Side-chain preferences of an antibody Fv against an archaeal acylphosphatase

The starting design is an antibody Fv whose VH and VL domains sit across loops and a helix of an archaeal acylphosphatase. All structures and effects on binding described here come from computational prediction, not laboratory measurement.

Target sequence: MSQKKRLKAYVSGRVQGVFFRWETRKLSKELGLTGFVKNLRDGRVEVVAEGEKKKLEKLLRFLHKGPKHARVSDVDVSWNSYKDEYSSFKIAY

Starting design: VH: QVQLVQSGAEVKKPGASVKVSCKASGYTFTDHYMNWMRQAPGQGLEWMGWISIRDGFATYADKFQGRVTFTLDTSISTAYMELSRLRSDDTAVYYCARSADDEDNEGAFDIWGQGTLVTVSS VL: DVVMTQSPLSLPVTLGQPASISCRSSQSVVSIINLSALHWYLQKPGQSPQLLIYEDSNRFSGVPDRFSGSGSGTDFTLKISRVEAEDVGVYYCMQQLSSTFTFGQGTKLEIK

Here is the predicted structure of the unmutated complex.
């Protein structure tokens, strides 16, 4: 039985203005995950995702790499219980 | 109202440079990307690249790498495209367009400038 | 290099009849790292292009529901259920591969 979880991540580095949010949403939808991605005023990208743990781990590996023009310096991640809080995966503002 | 207003038509000789301006109004300039396209007479659209308004990072299509430069003056909400070493086949209408501002179409170009005709002739 | 091929290049249509435009990408496989989206634009005579459809099938704000987009992977279609006089112009598809963009060559729609 696939375990469902909740992932929260803060991605630091050159991560805004490089289509990070766009790629995150496309990958998350392909993986069947729900949640959001958004740019923070401090320059980080925030990701909250829910779904199967194995799929969330794939998303997390992507967050450490980022899009072609990104330069990820850090990913601050936390894991929590699945809450079924989201119906889709969206870019938030 | 949201709009992009470009500078006027230019006539240039081969070997010169041209700098086209694109002034934004009616929206928060720094939250978007600015894309540049061109369209030769009777031809289709060609993407030249984009610039991130927030941090000034630019990328260029391979064809234009080394000849085009995108710049910004955020104090007047204006983006610029400079194309150097002009040739006659650079004759085209040049467009700026912002990437869309809503959640699901960030990459699509929702607002376009009116276009700037650049004519390169000897 | 991605090439976007539109078909047909010229599309004469009788008012009130349906129209269909296809767009095919030379990009053969979309991997996780090379995820894509397709957008459609209309350039009316003497005007700048305007967005019709974004991310394959979503109508942009203010676009009539007679316009619809479909397709995935390498094959995409724009349909107009009933062509009106205001629909005349050149239709472009544009493939987005993350931060890079490629236009098709255009389809000129005319009223015959």
């Amino acid at each position: 039985m696939s375990q469902k979880k909740r992932l929260k991540a803060y991605v630091s580095g050159r991560v805004q203005g490089v289509f990070f949010r766009w790629e995150t949403r496309k990958l998350s939808k392909e993986l069947g995950l729900t949640g959001f991605v958004k740019n923070l005023r401090d320059g980080r990208v925030e990701v909250v995702a829910e779904g199967e743990k194995k799929k969330l781990e794939k998303l997390l590996r992507f967050l450490h790499k980022g899009p072609k023009h990104a330069r990820v310096s850090d990913v601050d991640v936390s894991w929590n219980s699945y809450k079924d809080e989201y119906s889709s995966f969206k870019i938030a503002y | 109202q949201v709009q992009l207003v470009q500078s006027g038509a230019e006539v240039k000789k081969p070997g010169a440079s041209v700098k086209v301006s694109c002034k934004a109004s009616g929206y928060t300039f720094t939250d978007h990307y600015m894309n540049w396209m061109r369209q030769a007479p009777g031809q289709g659209l060609e993407w030249m690249g984009w610039i991130s308004i927030r941090d000034g990072f630019a990328t260029y299509a391979d064809k234009f790498q080394g000849r085009v430069t995108f710049t910004l003056d955020t104090s007047i909400s204006t983006a610029y495209m400079e194309l150097s070493r002009l040739r006659s086949d650079d004759t085209a209408v040049y467009y700026c367009a912002r990437s869309a501002d809503d959640e699901d179409n960030e990459g699509a170009f929702d607002i376009w400038g009116q276009g700037t005709l650049v004519t390169v002739s000897s | 290099d991605v090439v976007m091929t539109q078909s047909p290049l010229s599309l004469p249509v009788t008012l009130g009849q349906p129209a269909s435009i296809s767009c095919r990408s030379s990009q053969s496989v979309v991997s996780i790292i090379n995820l894509s989206a397709l957008h459609w634009y209309l350039q009316k005579p003497g005007q700048s292009p305007q967005l019709l459809i974004y991310e394959d099938s979503n109508r942009f704000s203010g676009v009539p529901d007679r316009f619809s987009g479909s397709g995935s992977g390498t094959d995409f279609t724009l349909k107009i259920s009933r062509v009106e006089a205001e629909d005349v112009g050149v239709y472009y598809c544009m493939q987005q591969l993350s931060s890079t963009f490629t236009f098709g060559q255009g389809t000129k729609l005319e009223i015959k």

Numbering is sequential along each chain, and binder residues are marked VH or VL. VH Tyr33, VH Trp50, VL Ser99 and VL Phe101 gather around target Phe19. Along the same target loop, VH Tyr33 and Ser52 lie against Gly17, and VH Arg54 hydrogen-bonds to Gln16. VL covers the helix from target Trp22 to Leu27, while VH Glu106 and VL Glu55 form salt bridges with target Arg21 and Arg25, respectively.

1. Carrying VH Arg54 to Asn, the modelled complex appears more stable than that of the starting design. Asparagine gives up the arginine's packing against target Gln16 but keeps a hydrogen bond to it, and VL Leu35 gains contact with target Trp22. The shorter side chain may supply that bond while sacrificing less flexibility. This variant becomes the working design.

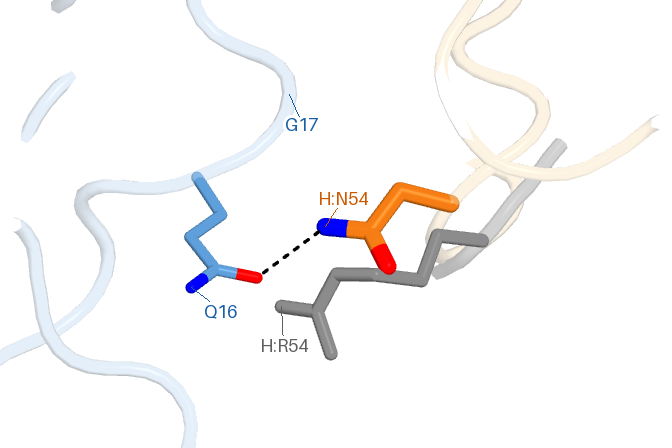
VH Arg54 to Asn, with the old side chain in gray, the new in orange, and target Gln16 and Gly17 in blue. Each close-up shows one of several predicted models, with close polar atoms joined by dashes; the text goes by what most predictions agree on, which may be fewer bonds.

2. The VH Ser52 to Gly variant is set against the working design, and its predicted binding is far inferior. Serine rests against target Gly17, whereas with glycine the Fv cannot be placed reliably. Removing the side chain may both open a gap and loosen CDR-H2. Serine stays.

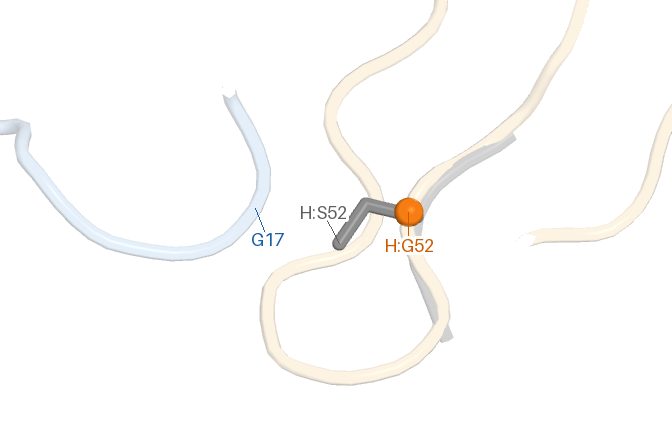
VH Ser52 to Gly beside target Gly17.

3. Taken alone, VL Ser99 to Tyr is expected to make binding much weaker than in the working design. Serine lies against target Phe19, and no dependable binding mode emerges with tyrosine. A large ring probably fits poorly here, and the edit is dropped.

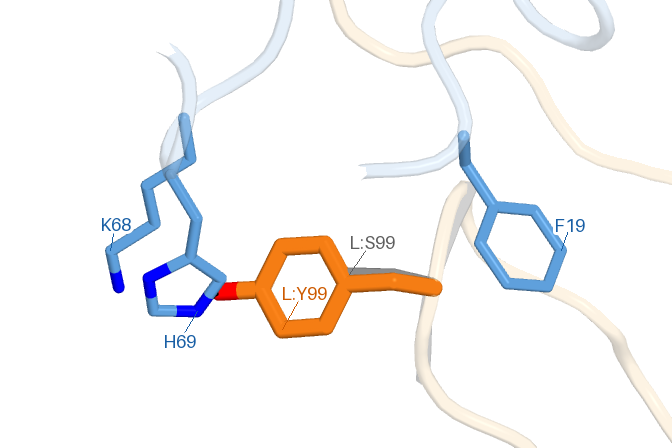
VL Ser99 to Tyr with target Phe19, Lys68 and His69.

4. VH His32 to Tyr, VH Tyr33 to Leu, VL Leu35 to Phe and VL Ser36 to Thr are together predicted to be strongly affinity-reducing. VH His32 has no lasting contact, but VH Tyr33 hydrogen-bonds to the backbone of target Val18 and Phe19 in the working design, and both VL residues engage target Lys26. Disturbing loop and helix contacts at once may explain the variant's uncertain placement. None is retained.

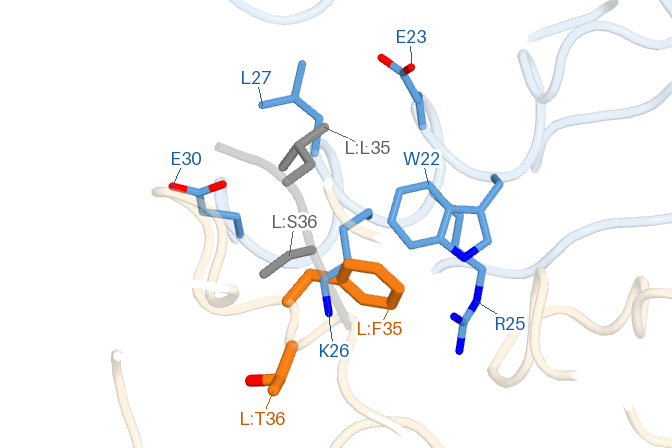
VL Leu35 to Phe and Ser36 to Thr, laid onto the earlier design's pose near target Trp22, Lys26 and Leu27.

5. In the presence of VH Tyr33 to Phe, VH Asp101 to Arg, VL Leu35 to Ile and VL Ser99 to Tyr, computed binding appears greatly diminished. No trustworthy complex results. Phenylalanine lacks the hydroxyl that bonds to the target backbone, and arginine reverses a charge beside target Tyr93, but VL Tyr99 is already damaging alone and could suffice. The set is discarded.

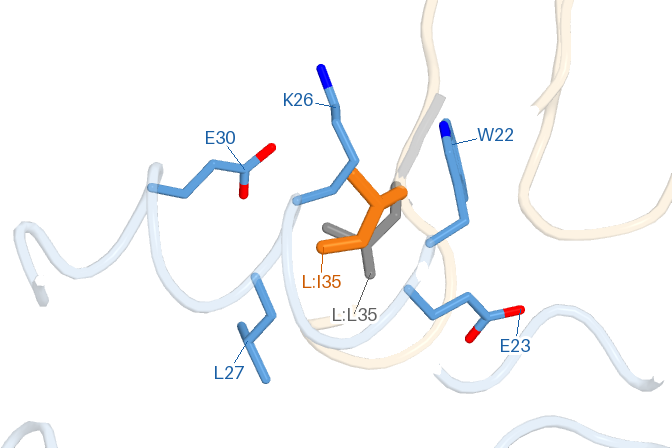
VL Leu35 to Ile among target Trp22, Glu23, Lys26 and Leu27.

6. With VH Tyr33 to Trp, the predicted complex appears less stable than that of the working design. Tryptophan still meets target Gly17 and Phe19, but bonds to the backbone of Gly17 instead of Val18 and Phe19. VH Ser52 and Asn54 lose their contacts with this loop, suggesting a displacement that gains at target Arg21 and Glu30 do not offset. Tyrosine is kept.

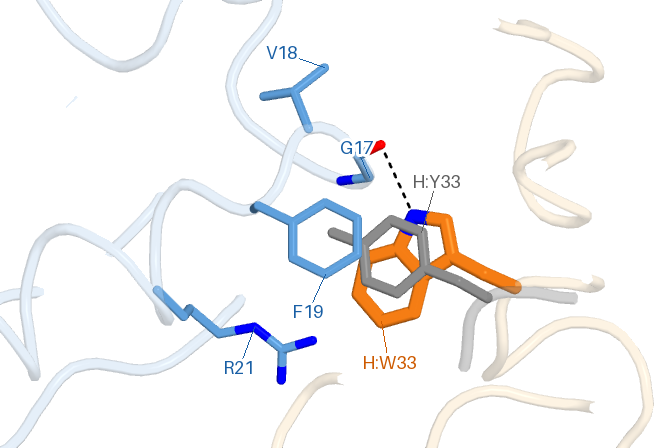
VH Tyr33 to Trp with target Gly17, Val18, Phe19 and Arg21.

7. Compared with the working design, the VL Ser36 to Thr variant has inferior predicted binding. Both residues make a backbone hydrogen bond with target Lys26, so the contacts do not explain the difference. Serine remains.

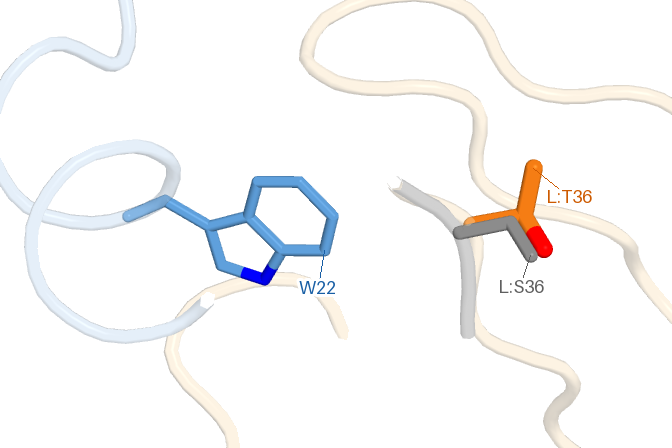
VL Ser36 to Thr near target Trp22.

8. On its own, VL Ala37 to Leu is expected to bind the Fv to the target much less tightly. Alanine only grazes target Trp22 and Lys26, and leucine leaves the Fv without a well-defined position. That light contact may reflect a gap too narrow for a larger side chain. Alanine is retained.

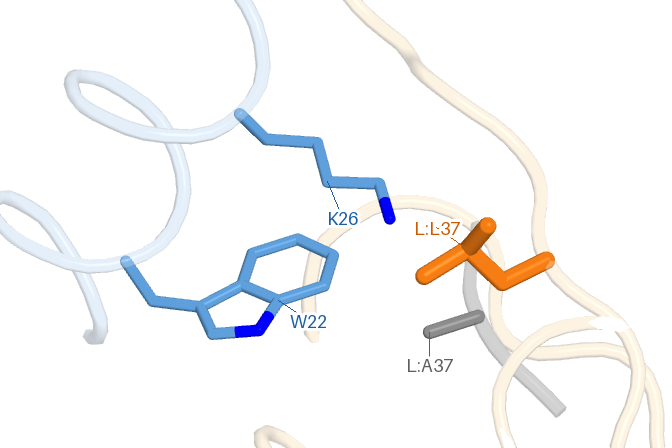
VL Ala37 to Leu beside target Trp22 and Lys26.

9. The prediction for VH Tyr33 to Thr, Phe57 to His, Glu103 to Asp and Gly107 to Leu is a large reduction in affinity. The original residues respectively touch target Phe19, His69, Lys90 and, faintly, Trp22, while the variant has no reliable arrangement. Losing the tyrosine ring is a plausible cause, although no edit is isolated. All four are set aside.

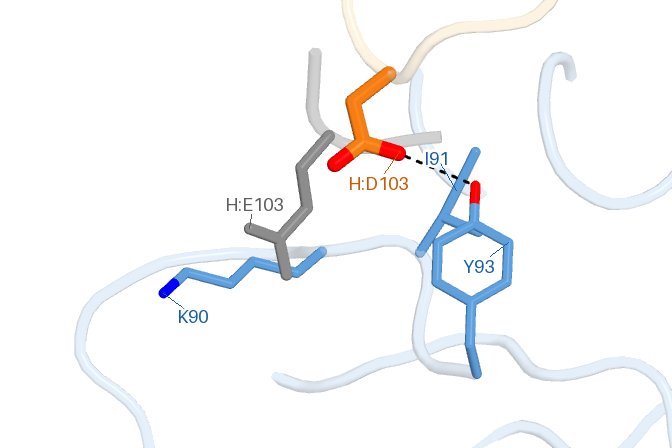
VH Glu103 to Asp with target Lys90, Ile91 and Tyr93.

10. In the presence of VH Asp55 to Ser, VH Ala100 to Gly, VH Asp101 to Met and VL Leu97 to Lys, modelled binding appears enhanced. Methionine preserves the backbone hydrogen bond with target Tyr93 and adds packing against Phe19, Trp22 and Ile91, a nonpolar patch likely to suit it better than aspartate. VH Ser55 only brushes the target, and the other two positions make no steady contact. Elsewhere, VH Asp31 gains a salt bridge to target Arg21, while VL Leu35 leaves target Trp22. Credit belongs to the set, which enters the working design whole.

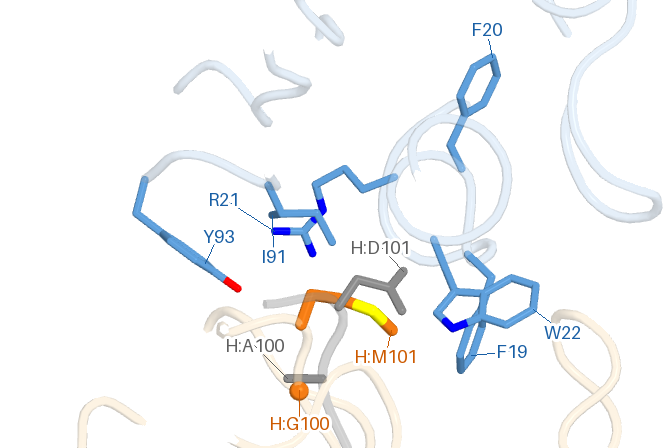
VH Asp101 to Met and Ala100 to Gly near target Phe19, Trp22, Ile91 and Tyr93.

11. Carrying VL Ser99 to Phe, the computed complex appears far less stable than that of the working design. The ring keeps contact with target Phe19 and reaches Lys68 and His69, but the salt bridge from VH Asp31 to target Arg21 disappears. As with tyrosine, bulk here may disturb the wider fit despite touching more surface. The edit is rejected.

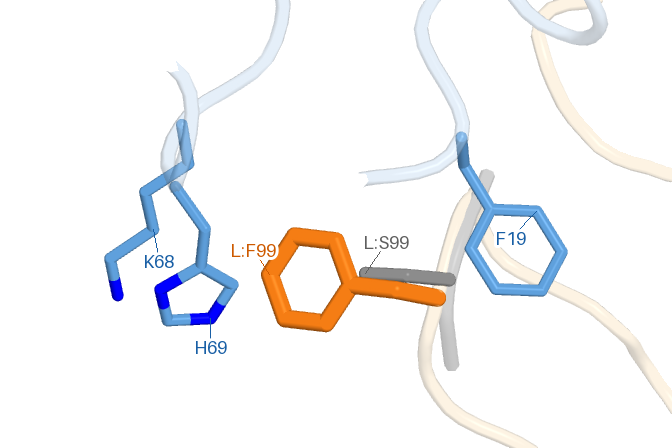
VL Ser99 to Phe with target Phe19, Lys68 and His69.

12. The VH Asp102 to Val variant is set against the working design, and its predicted binding is about the same. A marginal contact with target Tyr93 vanishes, as do backbone hydrogen bonds from VH Met101 and Glu106, while VH Asp104 gains a salt bridge and other contacts with target Arg25. These shifts may cancel. The working design is unchanged.

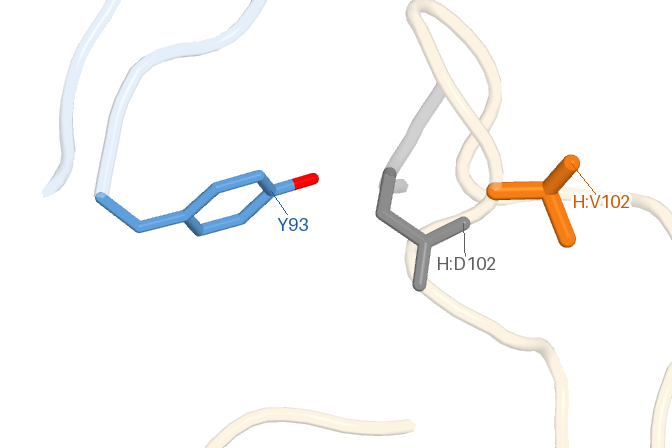
VH Asp102 to Val near target Tyr93.

13. Taken together, VH Asp31 to Ser, VH Asp102 to Ser, VH Glu106 to Phe and VL Ile32 to Leu are expected to weaken binding. Phenylalanine settles against target Phe19, Trp22 and Ile91, but the salt bridges from VH Asp31 to target Arg21 and from VH Glu106 to target Arg25 are lost, along with the contact of VL Ile32 with target Glu30. The new packing seems not to repay these losses, and the set is dropped.

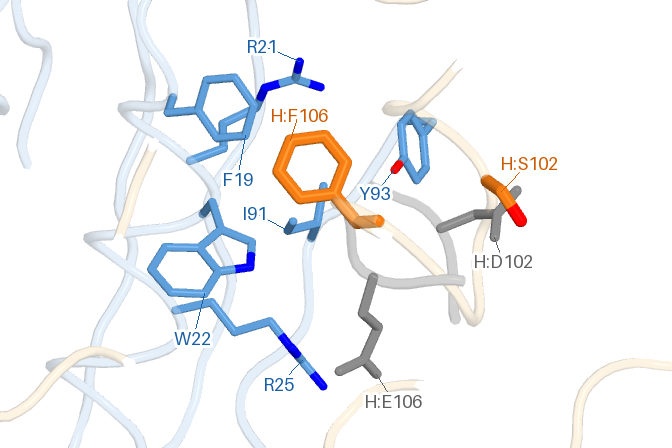
VH Glu106 to Phe and Asp102 to Ser with target Phe19, Trp22, Arg25, Ile91 and Tyr93.

14. VH Asp104 to Thr is predicted to be affinity-enhancing. Neither residue holds a steady contact with the target, so the effect is probably indirect, perhaps through the shape of CDR-H3. VH Asn105 now lies against target Arg25 and hydrogen-bonds to it, and target Trp22 gains a hydrogen bond with VL Gln96 while losing one with VH Glu106. The edit joins the working design.

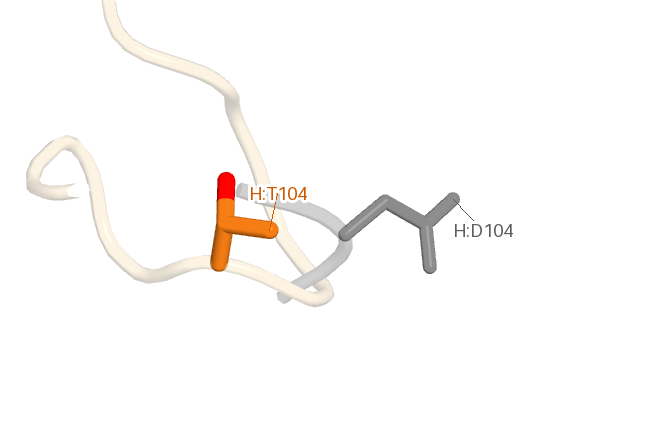
VH Asp104 to Thr, with no target residue near enough to be drawn.

15. With VH Asp31 to Glu, VL Leu35 to Val, VL Ala37 to His and VL Ser99 to Ala present, predicted binding appears sharply diminished. The original residues meet target Arg21 and Asn39, the helix around Lys26, and Phe19, but the variant cannot be positioned with confidence. Histidine may crowd VL position 37, as proposed for leucine, though its share is unresolved. None is carried forward.

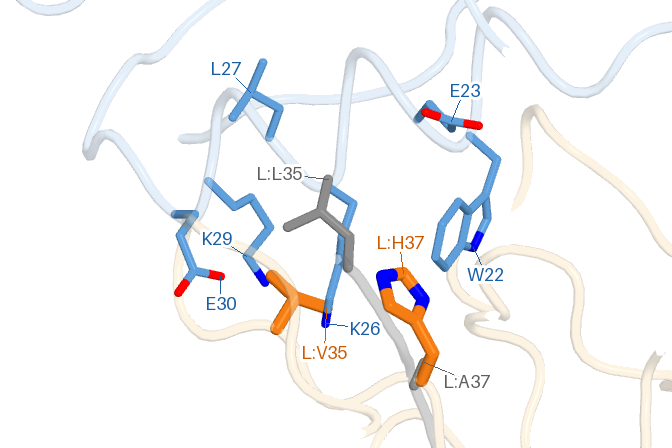
VL Leu35 to Val and Ala37 to His, laid onto the earlier design's pose near target Trp22, Lys26 and Leu27.

16. Carrying VH Asn54 to Leu, Phe57 to Thr, Asp102 to Glu and Glu106 to Tyr, the modelled complex appears much less stable. Leucine touches target Gln16 without a hydrogen bond, and threonine trades packing against target Val18 and His69 for a bond to Arg14. Tyrosine still meets target Ile91 but lacks the salt bridge to Arg21 and hydrogen bond to Tyr93 that VH Glu106 makes in the working design. These losses apparently outweigh new contacts from VH Glu102 and Thr59, and the variant is discarded.

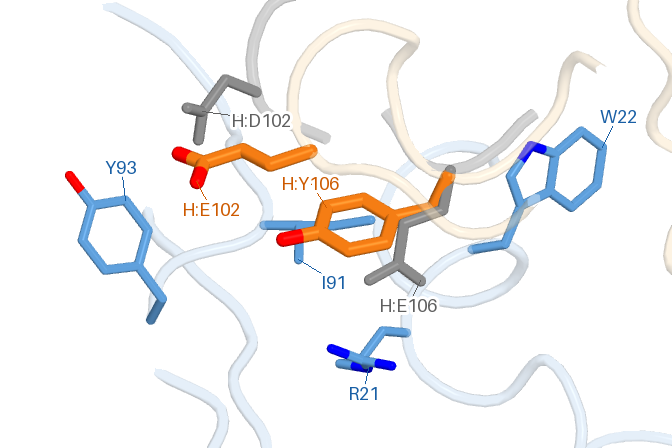
VH Glu106 to Tyr and Asp102 to Glu with target Arg21, Trp22, Ile91 and Tyr93.

17. Set against the working design, the variant with VH Glu106 to His, VL Ser36 to Glu, VL Ser98 to Met and VL Ser99 to Tyr has far inferior computed binding. Its placement is unreliable. The edits remove the carboxylate paired with target Arg21 and the serine bonded to target Glu23, although VL Tyr99 alone could account for the result. None is adopted.

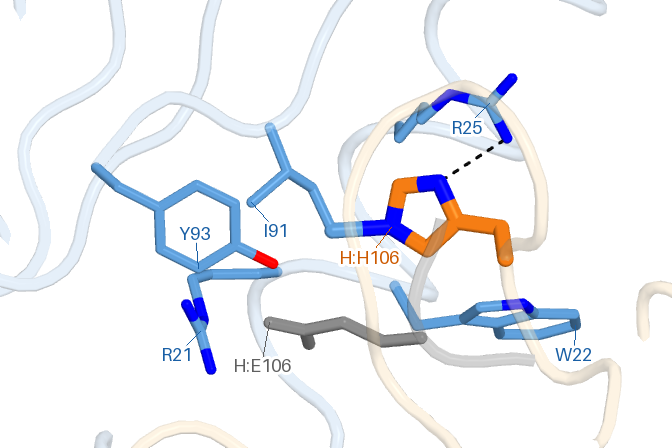
VH Glu106 to His with target Arg21, Trp22, Arg25, Ile91 and Tyr93.

The best design overall is variant 14, which carries VH Asn54, Ser55, Gly100, Met101 and Thr104 with VL Lys97. It is predicted to bind far better than the starting design, and its interface is modelled with confidence.

Final design: VH: QVQLVQSGAEVKKPGASVKVSCKASGYTFTDHYMNWMRQAPGQGLEWMGWISINSGFATYADKFQGRVTFTLDTSISTAYMELSRLRSDDTAVYYCARSGMDETNEGAFDIWGQGTLVTVSS VL: DVVMTQSPLSLPVTLGQPASISCRSSQSVVSIINLSALHWYLQKPGQSPQLLIYEDSNRFSGVPDRFSGSGSGTDFTLKISRVEAEDVGVYYCMQQKSSTFTFGQGTKLEIK

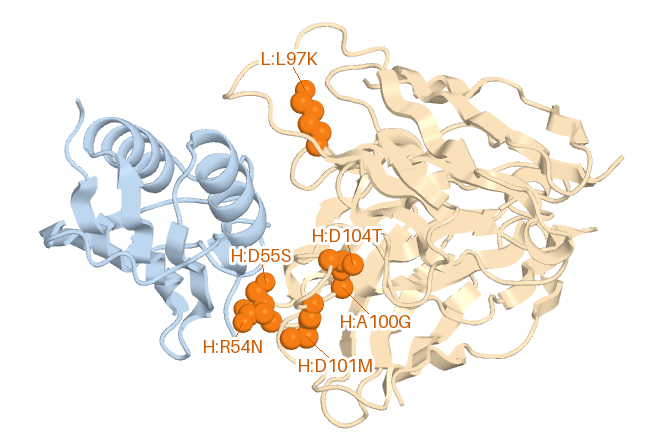
The whole final complex, with the target in pale blue, the binder in pale orange and side chains that differ from the start as orange spheres.

The predictions favor an aromatic enclosure for target Phe19, built from VH Tyr33, VH Trp50 and VL Phe101, with the tyrosine also bonding to the loop's backbone. Beside it they favor compact polar residues: VH Ser52 at target Gly17, VH Asn54 at target Gln16 and VL Ser99 at Phe19 itself. Along the target helix, VL Leu35 supplies nonpolar packing, while VL Ser36, Gln96 and Ser98 supply hydrogen bonds. Target Arg21 is met by the acidic VH Asp31 and Glu106, and target Arg25 by VL Glu55 and VH Asn105, although no variant isolates these pairings.

Within CDR-H3, threonine is preferred to aspartate at VH position 104. VH Met101, which rests against target Tyr93 in the final model, is supported only as part of a group. The predictions argue against large rings at VL position 99, added bulk at VL positions 36 and 37, glycine at VH position 52 and replacement of VH Tyr33. They favor keeping the existing hydrogen bonds and salt bridges over trading them for more packing.